# Side Chains at the Interface Between a Nanobody and a DNRLRE Domain-Containing Protein

The target is a DNRLRE domain-containing protein from Syntrophomonadaceae.

Target sequence, numbered from its first residue: MATRISWTTGPIASSSDMSSIRILGLNNTSYTRQVSVRLYDLSFTPKRQIFNNTYSLRPFETLTVNLDVSNLEAWEAQASAFSSSVRFYVTGRSSDGRNRPGTTVMNSELIRF

Starting nanobody, numbered the same way: EVQLQASGGGLVQAGGSLRLSCAASGRTFSLYAMAWFRQAPGKEREFVTAILLDGGRTSYTDSVKGRFTISRDNAKNTVYLEMNSLKPEDTAVYYCATTEVVIFGRPPTPDSYAYWGQGTQVTVSS

In silico complex, binder last:
Amino acid sequence: MATRISWTTGPIASSSDMSSIRILGLNNTSYTRQVSVRLYDLSFTPKRQIFNNTYSLRPFETLTVNLDVSNLEAWEAQASAFSSSVRFYVTGRSSDGRNRPGTTVMNSELIRF
Amino acid sequence: EVQLQASGGGLVQAGGSLRLSCAASGRTFSLYAMAWFRQAPGKEREFVTAILLDGGRTSYTDSVKGRFTISRDNAKNTVYLEMNSLKPEDTAVYYCATTEVVIFGRPPTPDSYAYWGQGTQVTVSS
């Protein structure tokens, strides 16, 4: 029986040149894994979930999820899986599809909760 | 949320050409890829071609390679399908599709795409 593990970016402020975020999920295991991705709008109290999906990743598959954040002042992304060998990466992106360095949350910077 | 409008279909003789377009509107900043599928009478919807909106990498089903070209308008959320050297077997309803989500390495099937346009009929007479 595997325990569910969750990670968060914590709160991220939007900027005028950020239109989307990209979340990557890598199943670095030899088993099919369920991977959940969530996005919250932080301009509400309590925070408002605006995206929540679960994906089935075969061994060693990579998931990419793009989410529109152009209308958000602040957001939080979360991801979950049943193995710590499922790894995640989050980055903000401009409207021309360039990553925004100040909004990149590398795998080691995501906080387990 | 995302709406797609496909256009440009019609009747053409074998050997002829057509240009299809697919315009996306709504929440378009999160789109990852746009694709064309086609469905001939009595057949299942099949993949034709796709373009990644993030650098423009393209892919084609074997039967259209060298004859069809997918491209995108840099300033608009519109993709084009240039169809040359058309054959009667290209007769189908052509659908454009898009998605915000991709799992790398999987074969391109209709269930990989979240948003669909209305089809546009292409008929190639012999």

Everything said here about structure and binding is computed, and none of it has been measured in a laboratory.

## CDR1 beside the target's Asp68

The first mutant carries F29R and Y32A, both in CDR1, and comes out ahead of the starting nanobody in the prediction, so it becomes the incumbent. Phe29 lies against the target's Ser19, Asp68, Ser70 and Ser95. Arg29 stays close to all of these but Ser95, and its backbone now hydrogen-bonds to the target's Ser20 and Arg93. Tyr32 covers the target's Arg22 and Thr64, whereas Ala32 only grazes Asn66. A likely reason for the gain is the positive charge placed next to acidic Asp68, but the two substitutions are not tested apart.

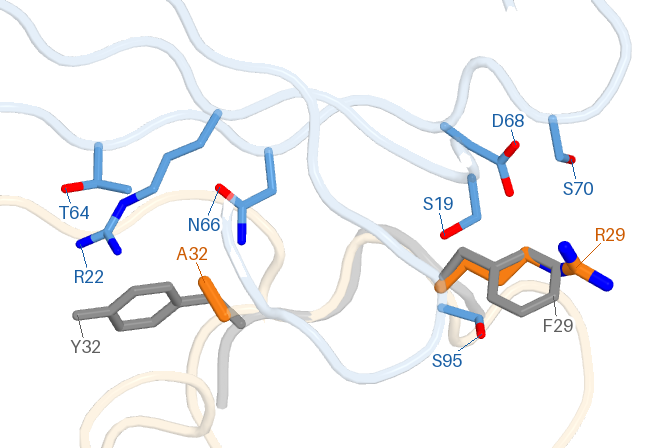
F29R and Y32A near the target's Ser19, Arg22, Thr64, Asn66, Asp68, Ser70 and Ser95, with the old side chains gray, the new ones orange and the target's residues blue. Only one of the repeated predictions is pictured each time, with dashes for its possible hydrogen bonds; only those that persist from model to model count as bonds in the text.

## CDR3 from Glu100 to Ile103

E100L and I103Y, both in CDR3, make up the next mutant, which is expected to hurt binding; the incumbent stays. Leu100 keeps the backbone pairing with the target's Asn66, and Tyr103 touches the same target residues as Ile103 did: Leu57, Glu61 and Leu63. The binder's Leu31 even gains a backbone hydrogen bond to the target's Arg93. What disappears is the packing of the binder's Arg106 against Glu61. Tyrosine is bulkier than isoleucine and may crowd that neighbor, though the contacts explain the result only in part.

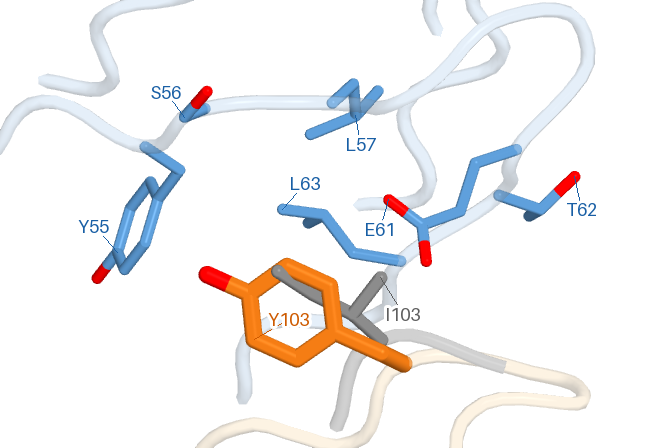
I103Y near the target's Tyr55, Ser56, Leu57, Glu61, Thr62 and Leu63.

## CDR1 at Ser30 and Arg29, with partners in CDR2 and CDR3

The mutant with S30W in CDR1 and D54E in CDR2 is computed to be strongly unfavorable, and the incumbent is kept. Glu54 preserves the salt bridges that Asp54 makes with the target's Arg22 and Arg93. Ser30 nestles against the target's Asn66, Leu67 and Asp68; Trp30 gains a backbone hydrogen bond to Asn66 but leaves Leu67. Nearby, the binder's Arg27 and Arg29 both lose their packing against Asp68, and Arg29 loses its backbone bond to Ser20. The large indole side chain probably pushes these arginines out of place.

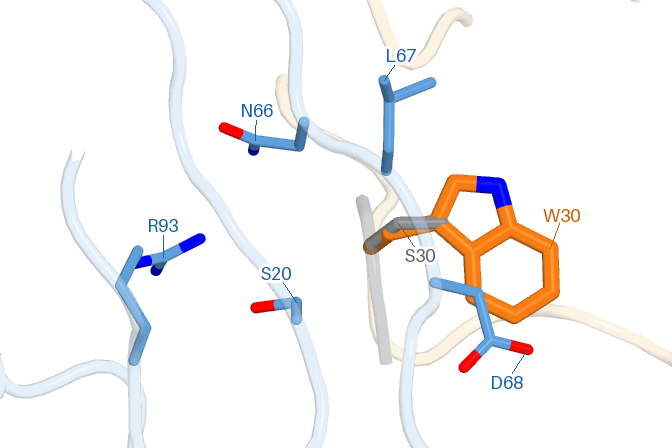
S30W near the target's Ser20, Asn66, Leu67, Asp68 and Arg93.

S30Y, paired with I103V in CDR3, also falls far behind in the prediction, leaving the incumbent unchanged. Tyr30 behaves much like the tryptophan: it gains the backbone hydrogen bond to the target's Asn66 and gives up Leu67, while the binder's Arg27 and Arg29 again pull away from Asp68 and Arg29 again loses Ser20. Val103 still meets the target's Leu57 and Glu61 but no longer reaches Leu63. Bulk at position 30 is the likelier culprit, since the same neighboring contacts vanish with either aromatic residue, yet the smaller Val103 may contribute.

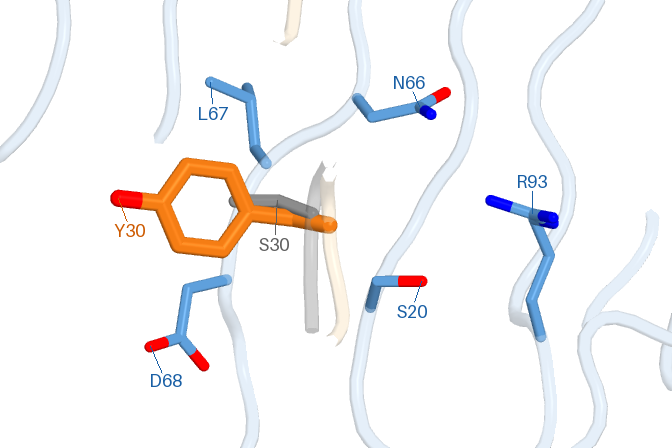
S30Y near the target's Ser20, Asn66, Leu67, Asp68 and Arg93.

With R29L in CDR1 and V101I in CDR3, the mutant comes out behind in the prediction, and the incumbent remains in place. Leu29 retains the backbone hydrogen bonds to the target's Ser20 and Arg93 and still sits against Ser19 and Asp68, but it loses Ser70. Ile101 rests on the target's Tyr55 and Val65 exactly as Val101 did, and the binder's Leu31 gains a backbone bond to Arg93. One plausible reason is that leucine is uncharged, so it offers acidic Asp68 nothing in return for the arginine it replaces.

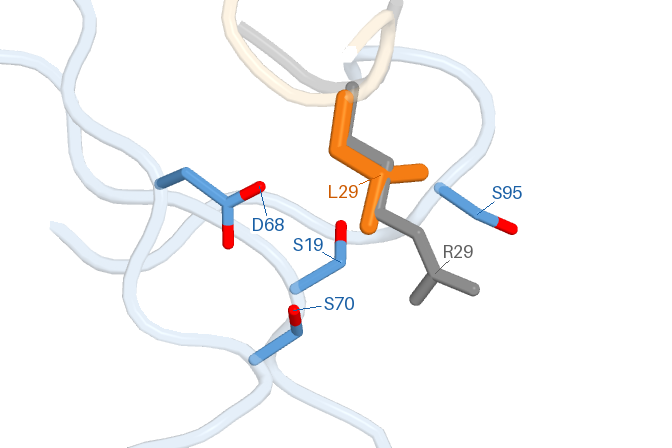
R29L near the target's Ser19, Asp68, Ser70 and Ser95.

## Arg106 and the residues around it

R27Y in CDR1 and R106W in CDR3 together are expected to hurt badly, so the incumbent holds. In the incumbent, Arg27 forms a salt bridge with the target's Asp68. Arg106 forms another with Glu61, and its side chain hydrogen-bonds to the backbone of Ser56, despite the like charge of the target's Arg58 close by. The prediction does not settle on a reliable placement for the mutant, so its new contacts cannot be read. Both substitutions remove a positive charge that faces an acidic residue, which may be why the arrangement is lost.

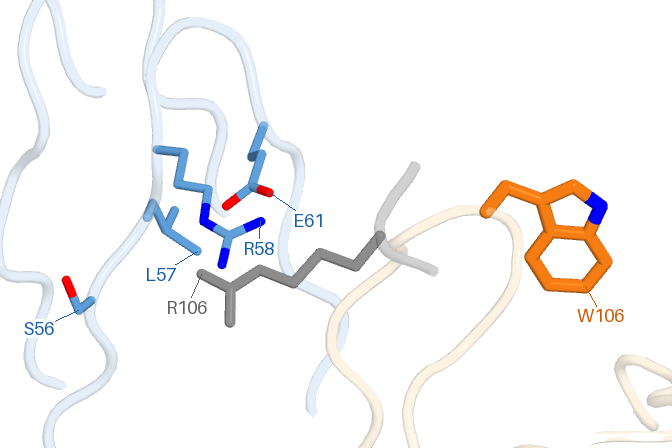
R106W laid onto the earlier design's pose, near the target's Ser56, Leu57, Arg58 and Glu61.

The next mutant combines F104Q and R106V, both in CDR3, and is computed to be unfavorable; it is set aside. Gln104 keeps the backbone pairing that Phe104 makes with the target's Thr62. Val106 merely brushes Glu61, and the salt bridge and the hydrogen bond to the backbone of Ser56 are gone. Farther off, the binder's Arg29 loses its backbone bonds to the target's Ser20 and Arg93. Valine has no charge with which to answer Glu61, a reasonable explanation for at least part of the loss.

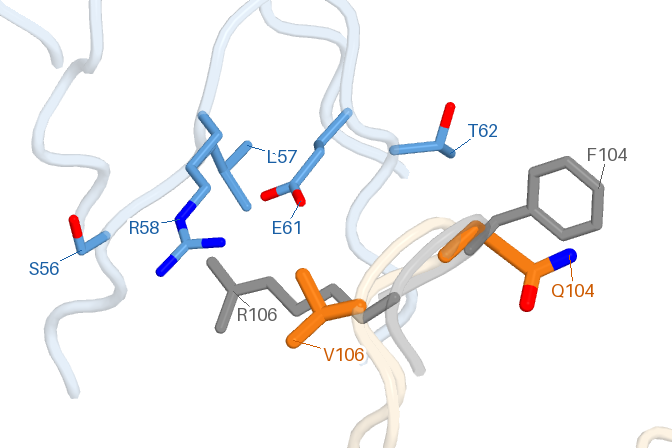
F104Q and R106V near the target's Ser56, Leu57, Arg58, Glu61 and Thr62.

I103M and R106K, again both in CDR3, produce a mutant that lands far behind the incumbent in the prediction, and neither is carried forward. Met103 touches the target's Tyr55 and Leu63 but abandons Leu57 and Glu61. Lys106 keeps the positive charge, yet the model shows only a backbone hydrogen bond to Glu61 in place of the salt bridge, and the bond to Ser56 is missing. The binder's Gly105 gains a backbone bond to the target's Arg58, while Arg29 loses the one to Arg93. Charge alone, it seems, does not replace what arginine does at 106.

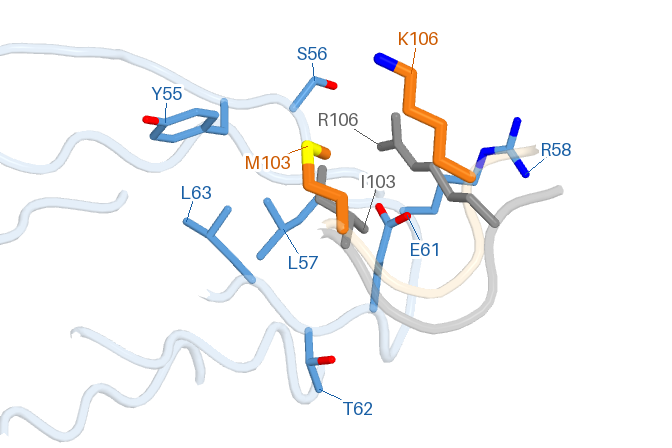
I103M and R106K near the target's Tyr55, Ser56, Leu57, Arg58, Glu61, Thr62 and Leu63.

## The CDR3 strand facing Thr62 and Thr64

V102I and F104Y, two substitutions in CDR3, are together expected to help, and this mutant becomes the new incumbent. Ile102 keeps the backbone pairing of Val102 with the target's Thr64 and shows no new contact. Tyr104 keeps the backbone pairing with Thr62, lies against Thr62 and Thr64, and adds a hydrogen bond to Thr64. Tyrosine has a hydroxyl group that phenylalanine lacks, which suits a surface lined with polar threonines. That makes F104Y the more visible contributor, although a benefit from V102I cannot be excluded.

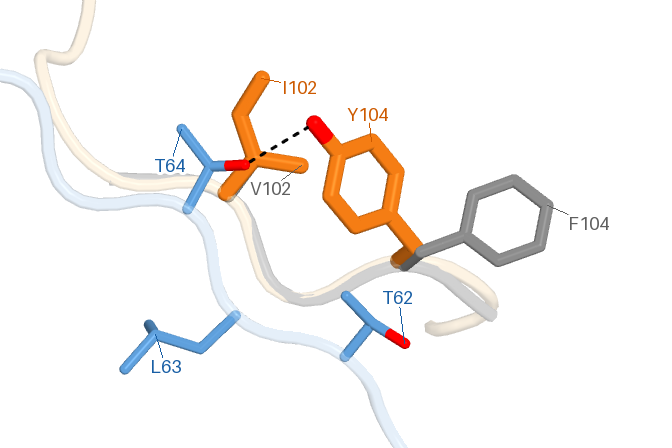
V102I and F104Y near the target's Thr62, Leu63 and Thr64.

L31D in CDR1 and I102R in CDR3 give a mutant that is computed to be strongly unfavorable, so the incumbent stands. Before the change, Leu31 has only marginal contact with the target's Asn66 and Arg93, and Ile102 pairs through its backbone with Thr64. Afterward the predicted placement is too uncertain to interpret, and the contacts cannot say which substitution matters more. Both put a charge where a hydrophobic side chain was, and that may be poorly tolerated here.

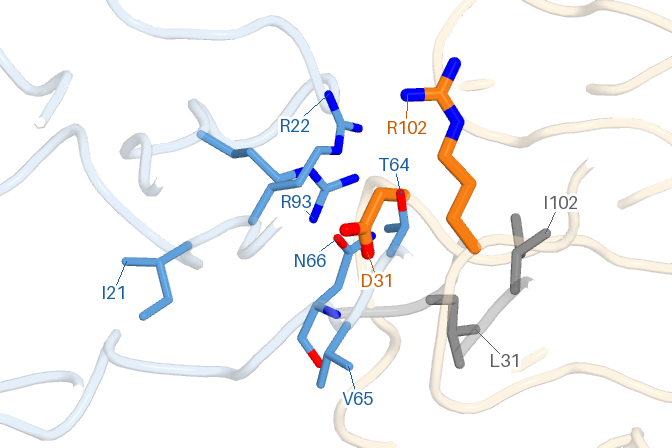
L31D and I102R laid onto the earlier design's pose, near the target's Ile21, Arg22, Thr64, Val65, Asn66 and Arg93.

## Small changes in CDR1, CDR2 and at Ile103

A mutant with A32G in CDR1 and I103V in CDR3 comes out behind in the prediction, and the incumbent is retained. Gly32 touches the target's Asn66 as lightly as Ala32 did. Val103 keeps Leu57 and Glu61 but loses Leu63. The binder's Glu100 gains a backbone hydrogen bond to Asn66, and Arg29 loses its backbone bond to Arg93. Valine is slightly smaller than isoleucine, so it may fill the space beside Leu63 less well.

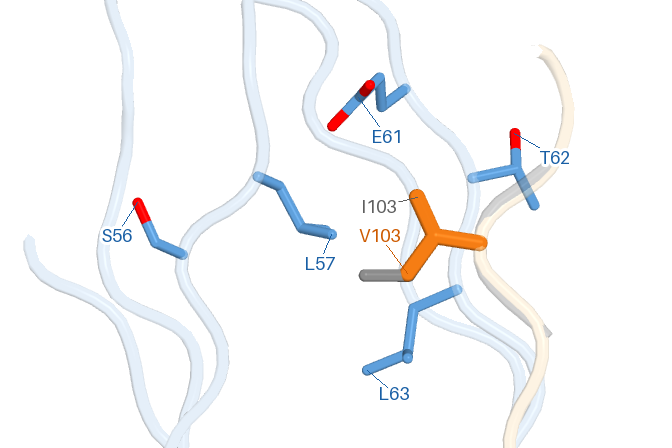
I103V near the target's Ser56, Leu57, Glu61, Thr62 and Leu63.

S30T in CDR1 joined with L53I in CDR2 is expected to hurt, and the design reverts to the incumbent. On paper Thr30 looks good: it stays against the target's Asn66, Leu67 and Asp68 and adds a backbone hydrogen bond to Asn66. Residue 53 has no lasting contact with the target in either form. The only visible loss is the backbone bond from the binder's Arg29 to Ser20. The contacts therefore explain this result poorly, though threonine's extra bulk may disturb Arg29.

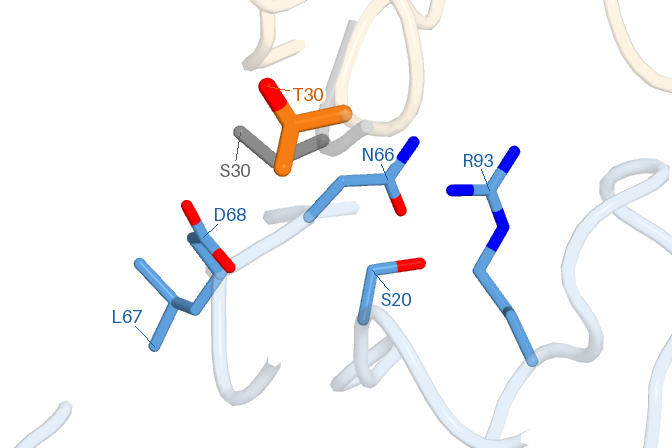
S30T near the target's Ser20, Asn66, Leu67, Asp68 and Arg93.

## CDR3 from Ile102 to Arg106

Y104F and R106G, both in CDR3, leave the mutant far behind in the prediction; the incumbent is unchanged. Phe104 keeps the backbone pairing and the packing with the target's Thr62 but loses Thr64, including the hydrogen bond. Gly106 has only slight contact with Arg58 and Glu61, and the binder's Arg29 loses its backbone bond to Arg93. Glycine has no side chain with which to reach Glu61 or Ser56, a probable source of much of the damage, but the missing tyrosine hydroxyl may add to it.

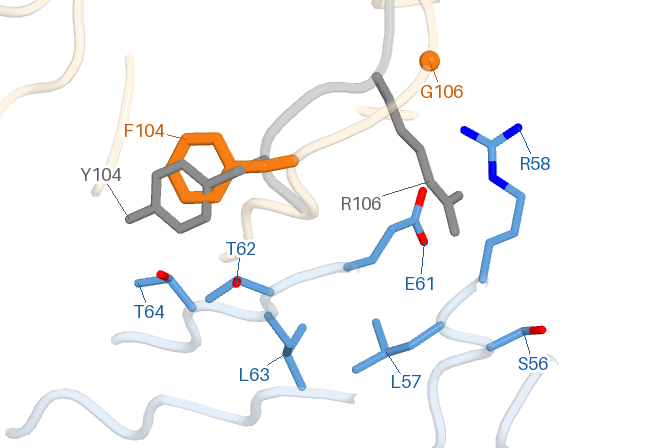
Y104F and R106G near the target's Ser56, Leu57, Arg58, Glu61, Thr62, Leu63 and Thr64.

The mutant bearing Y104S and R106K in CDR3 is computed to be unfavorable, and the incumbent persists. Ser104 keeps the backbone pairing with the target's Thr62 and its side chain hydrogen-bonds to that residue's backbone, but all contact with Thr64 is lost. Lys106 lies against Glu61 without the salt bridge or the bond to Ser56. The binder's Arg29 also gives up its backbone bond to Arg93. Serine is polar but small, so it probably cannot cover the threonines as tyrosine does.

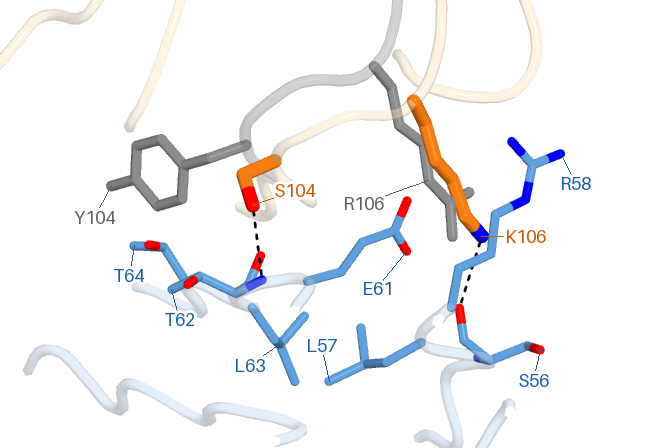
Y104S and R106K near the target's Ser56, Leu57, Arg58, Glu61, Thr62, Leu63 and Thr64.

I102G and I103V, neighbors in CDR3, are together expected to hurt severely, and neither is kept. In the incumbent, Ile102 pairs through its backbone with the target's Thr64, and Ile103 fills the space by Leu57, Glu61 and Leu63. The mutant's placement is not predicted with enough certainty to list what replaces these contacts. Both substitutions trim hydrophobic bulk, which may weaken this part of the loop, but their effects cannot be separated.

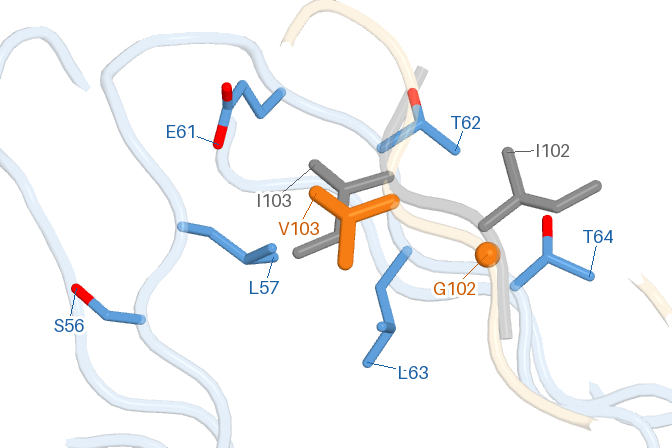
I102G and I103V near the target's Ser56, Leu57, Glu61, Thr62, Leu63 and Thr64.

## CDR1 and CDR3 changed together

S30G in CDR1 with R106H in CDR3 comes out far behind in the prediction, so the incumbent survives. Gly30 keeps a faint contact with the target's Asn66 and loses Leu67 and Asp68. His106 lies against Arg58 and hydrogen-bonds to Glu61, but the salt bridge and the bond to the backbone of Ser56 are absent. The binder's Arg29 loses its backbone bond to Arg93 as well. Histidine is shorter than arginine and usually carries little charge, so it is likely a weak stand-in.

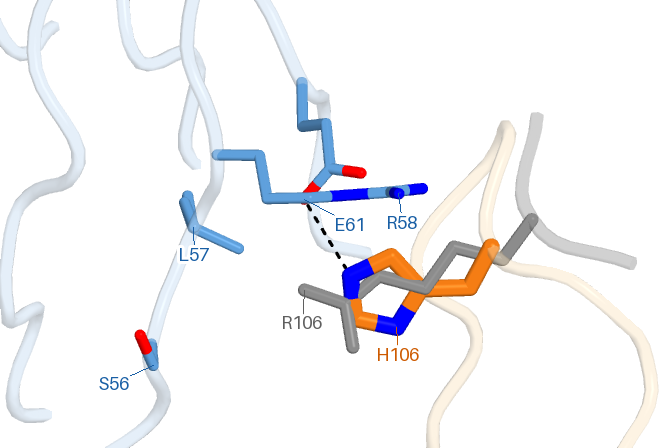
R106H near the target's Ser56, Leu57, Arg58 and Glu61.

The mutant with L31T in CDR1 and Y104R in CDR3 is computed to be unfavorable, and the incumbent is not replaced. Thr31 gains a backbone hydrogen bond to the target's Asn66. Arg104 keeps only the backbone pairing with Thr62; the packing on Thr62 and Thr64 and the hydrogen bond to Thr64 disappear. The binder's Arg29 loses its backbone bond to Arg93. Arginine lacks the aromatic ring that lies over the threonines, which may outweigh the gain at position 31.

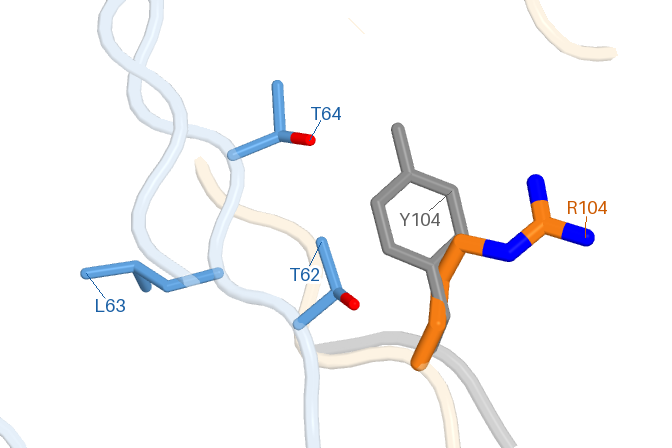
Y104R near the target's Thr62, Leu63 and Thr64.

S30R in CDR1 and Y104L in CDR3 form a mutant that is expected to hurt greatly, and the incumbent is kept. Arg30 touches the target's Asn66 and Leu67 but not Asp68. Leu104 keeps its pairing and packing with Thr62 and loses Thr64. New hydrogen bonds do appear, from the binder's Arg29 to Ser70 and from Asp54 to Asn66. Against them, Arg27 and Arg29 leave Asp68, and Arg29 loses its backbone bond to Ser20. As with the aromatic residues at 30, a large side chain seems to displace its arginine neighbors.

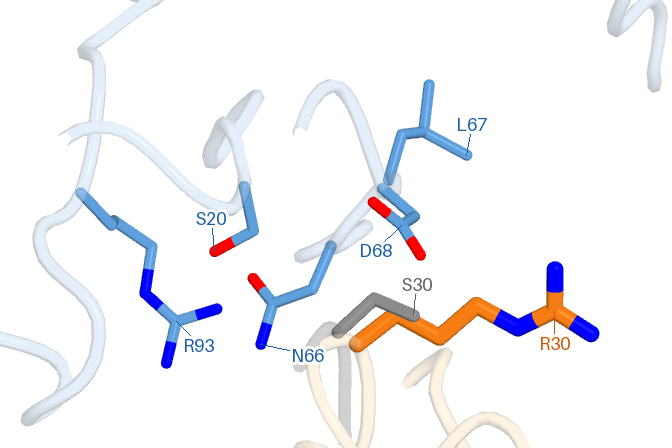
S30R near the target's Ser20, Asn66, Leu67, Asp68 and Arg93.

## The final design

The best design is the incumbent that carries F29R, Y32A, V102I and F104Y. It is predicted to be far better than the starting nanobody, and its modelled interface is a confident one.

Final design sequence: EVQLQASGGGLVQAGGSLRLSCAASGRTRSLAAMAWFRQAPGKEREFVTAILLDGGRTSYTDSVKGRFTISRDNAKNTVYLEMNSLKPEDTAVYYCATTEVIIYGRPPTPDSYAYWGQGTQVTVSS

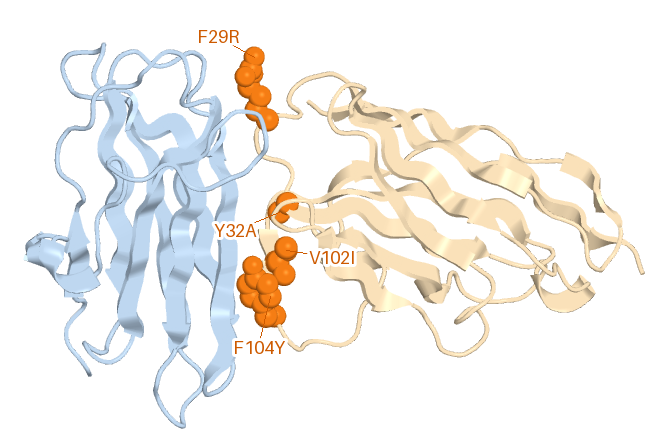
The whole final complex, with the target pale blue, the binder pale orange and the side chains that differ from the start shown as orange spheres.

## What this target wants from a binder

The predictions favor positive charge in two places. At 106, arginine faces the target's Glu61 and reaches the backbone of Ser56; every replacement tried there loses ground, lysine included, though always alongside a second substitution. In CDR1, Arg27 and Arg29 sit by the target's Asp68, and the mutants that remove either one fare worse. Asp54 supplies the opposite charge, facing the target's Arg22 and Arg93; glutamate keeps those salt bridges, but its own effect is hidden by S30W.

Position 30 favors a small side chain, and serine is the best tried. Tryptophan, tyrosine and arginine all coincide with Arg27 and Arg29 leaving Asp68, while glycine gives up contacts of its own. Even threonine comes with a loss, for reasons that remain unclear.

In CDR3, position 104 favors tyrosine, which can both cover Thr62 and Thr64 and hydrogen-bond to Thr64. Position 103 favors isoleucine over valine, methionine or tyrosine, and 102 appears to want a hydrophobic residue, though no substitution at either is tested alone.

The things to avoid are bulk at 30, loss of arginine at 106, and charge or glycine at 102. A new hydrogen bond is also not enough reason to accept a substitution: several mutants gain one and are still predicted to bind less well, often as contacts made by neighboring residues disappear.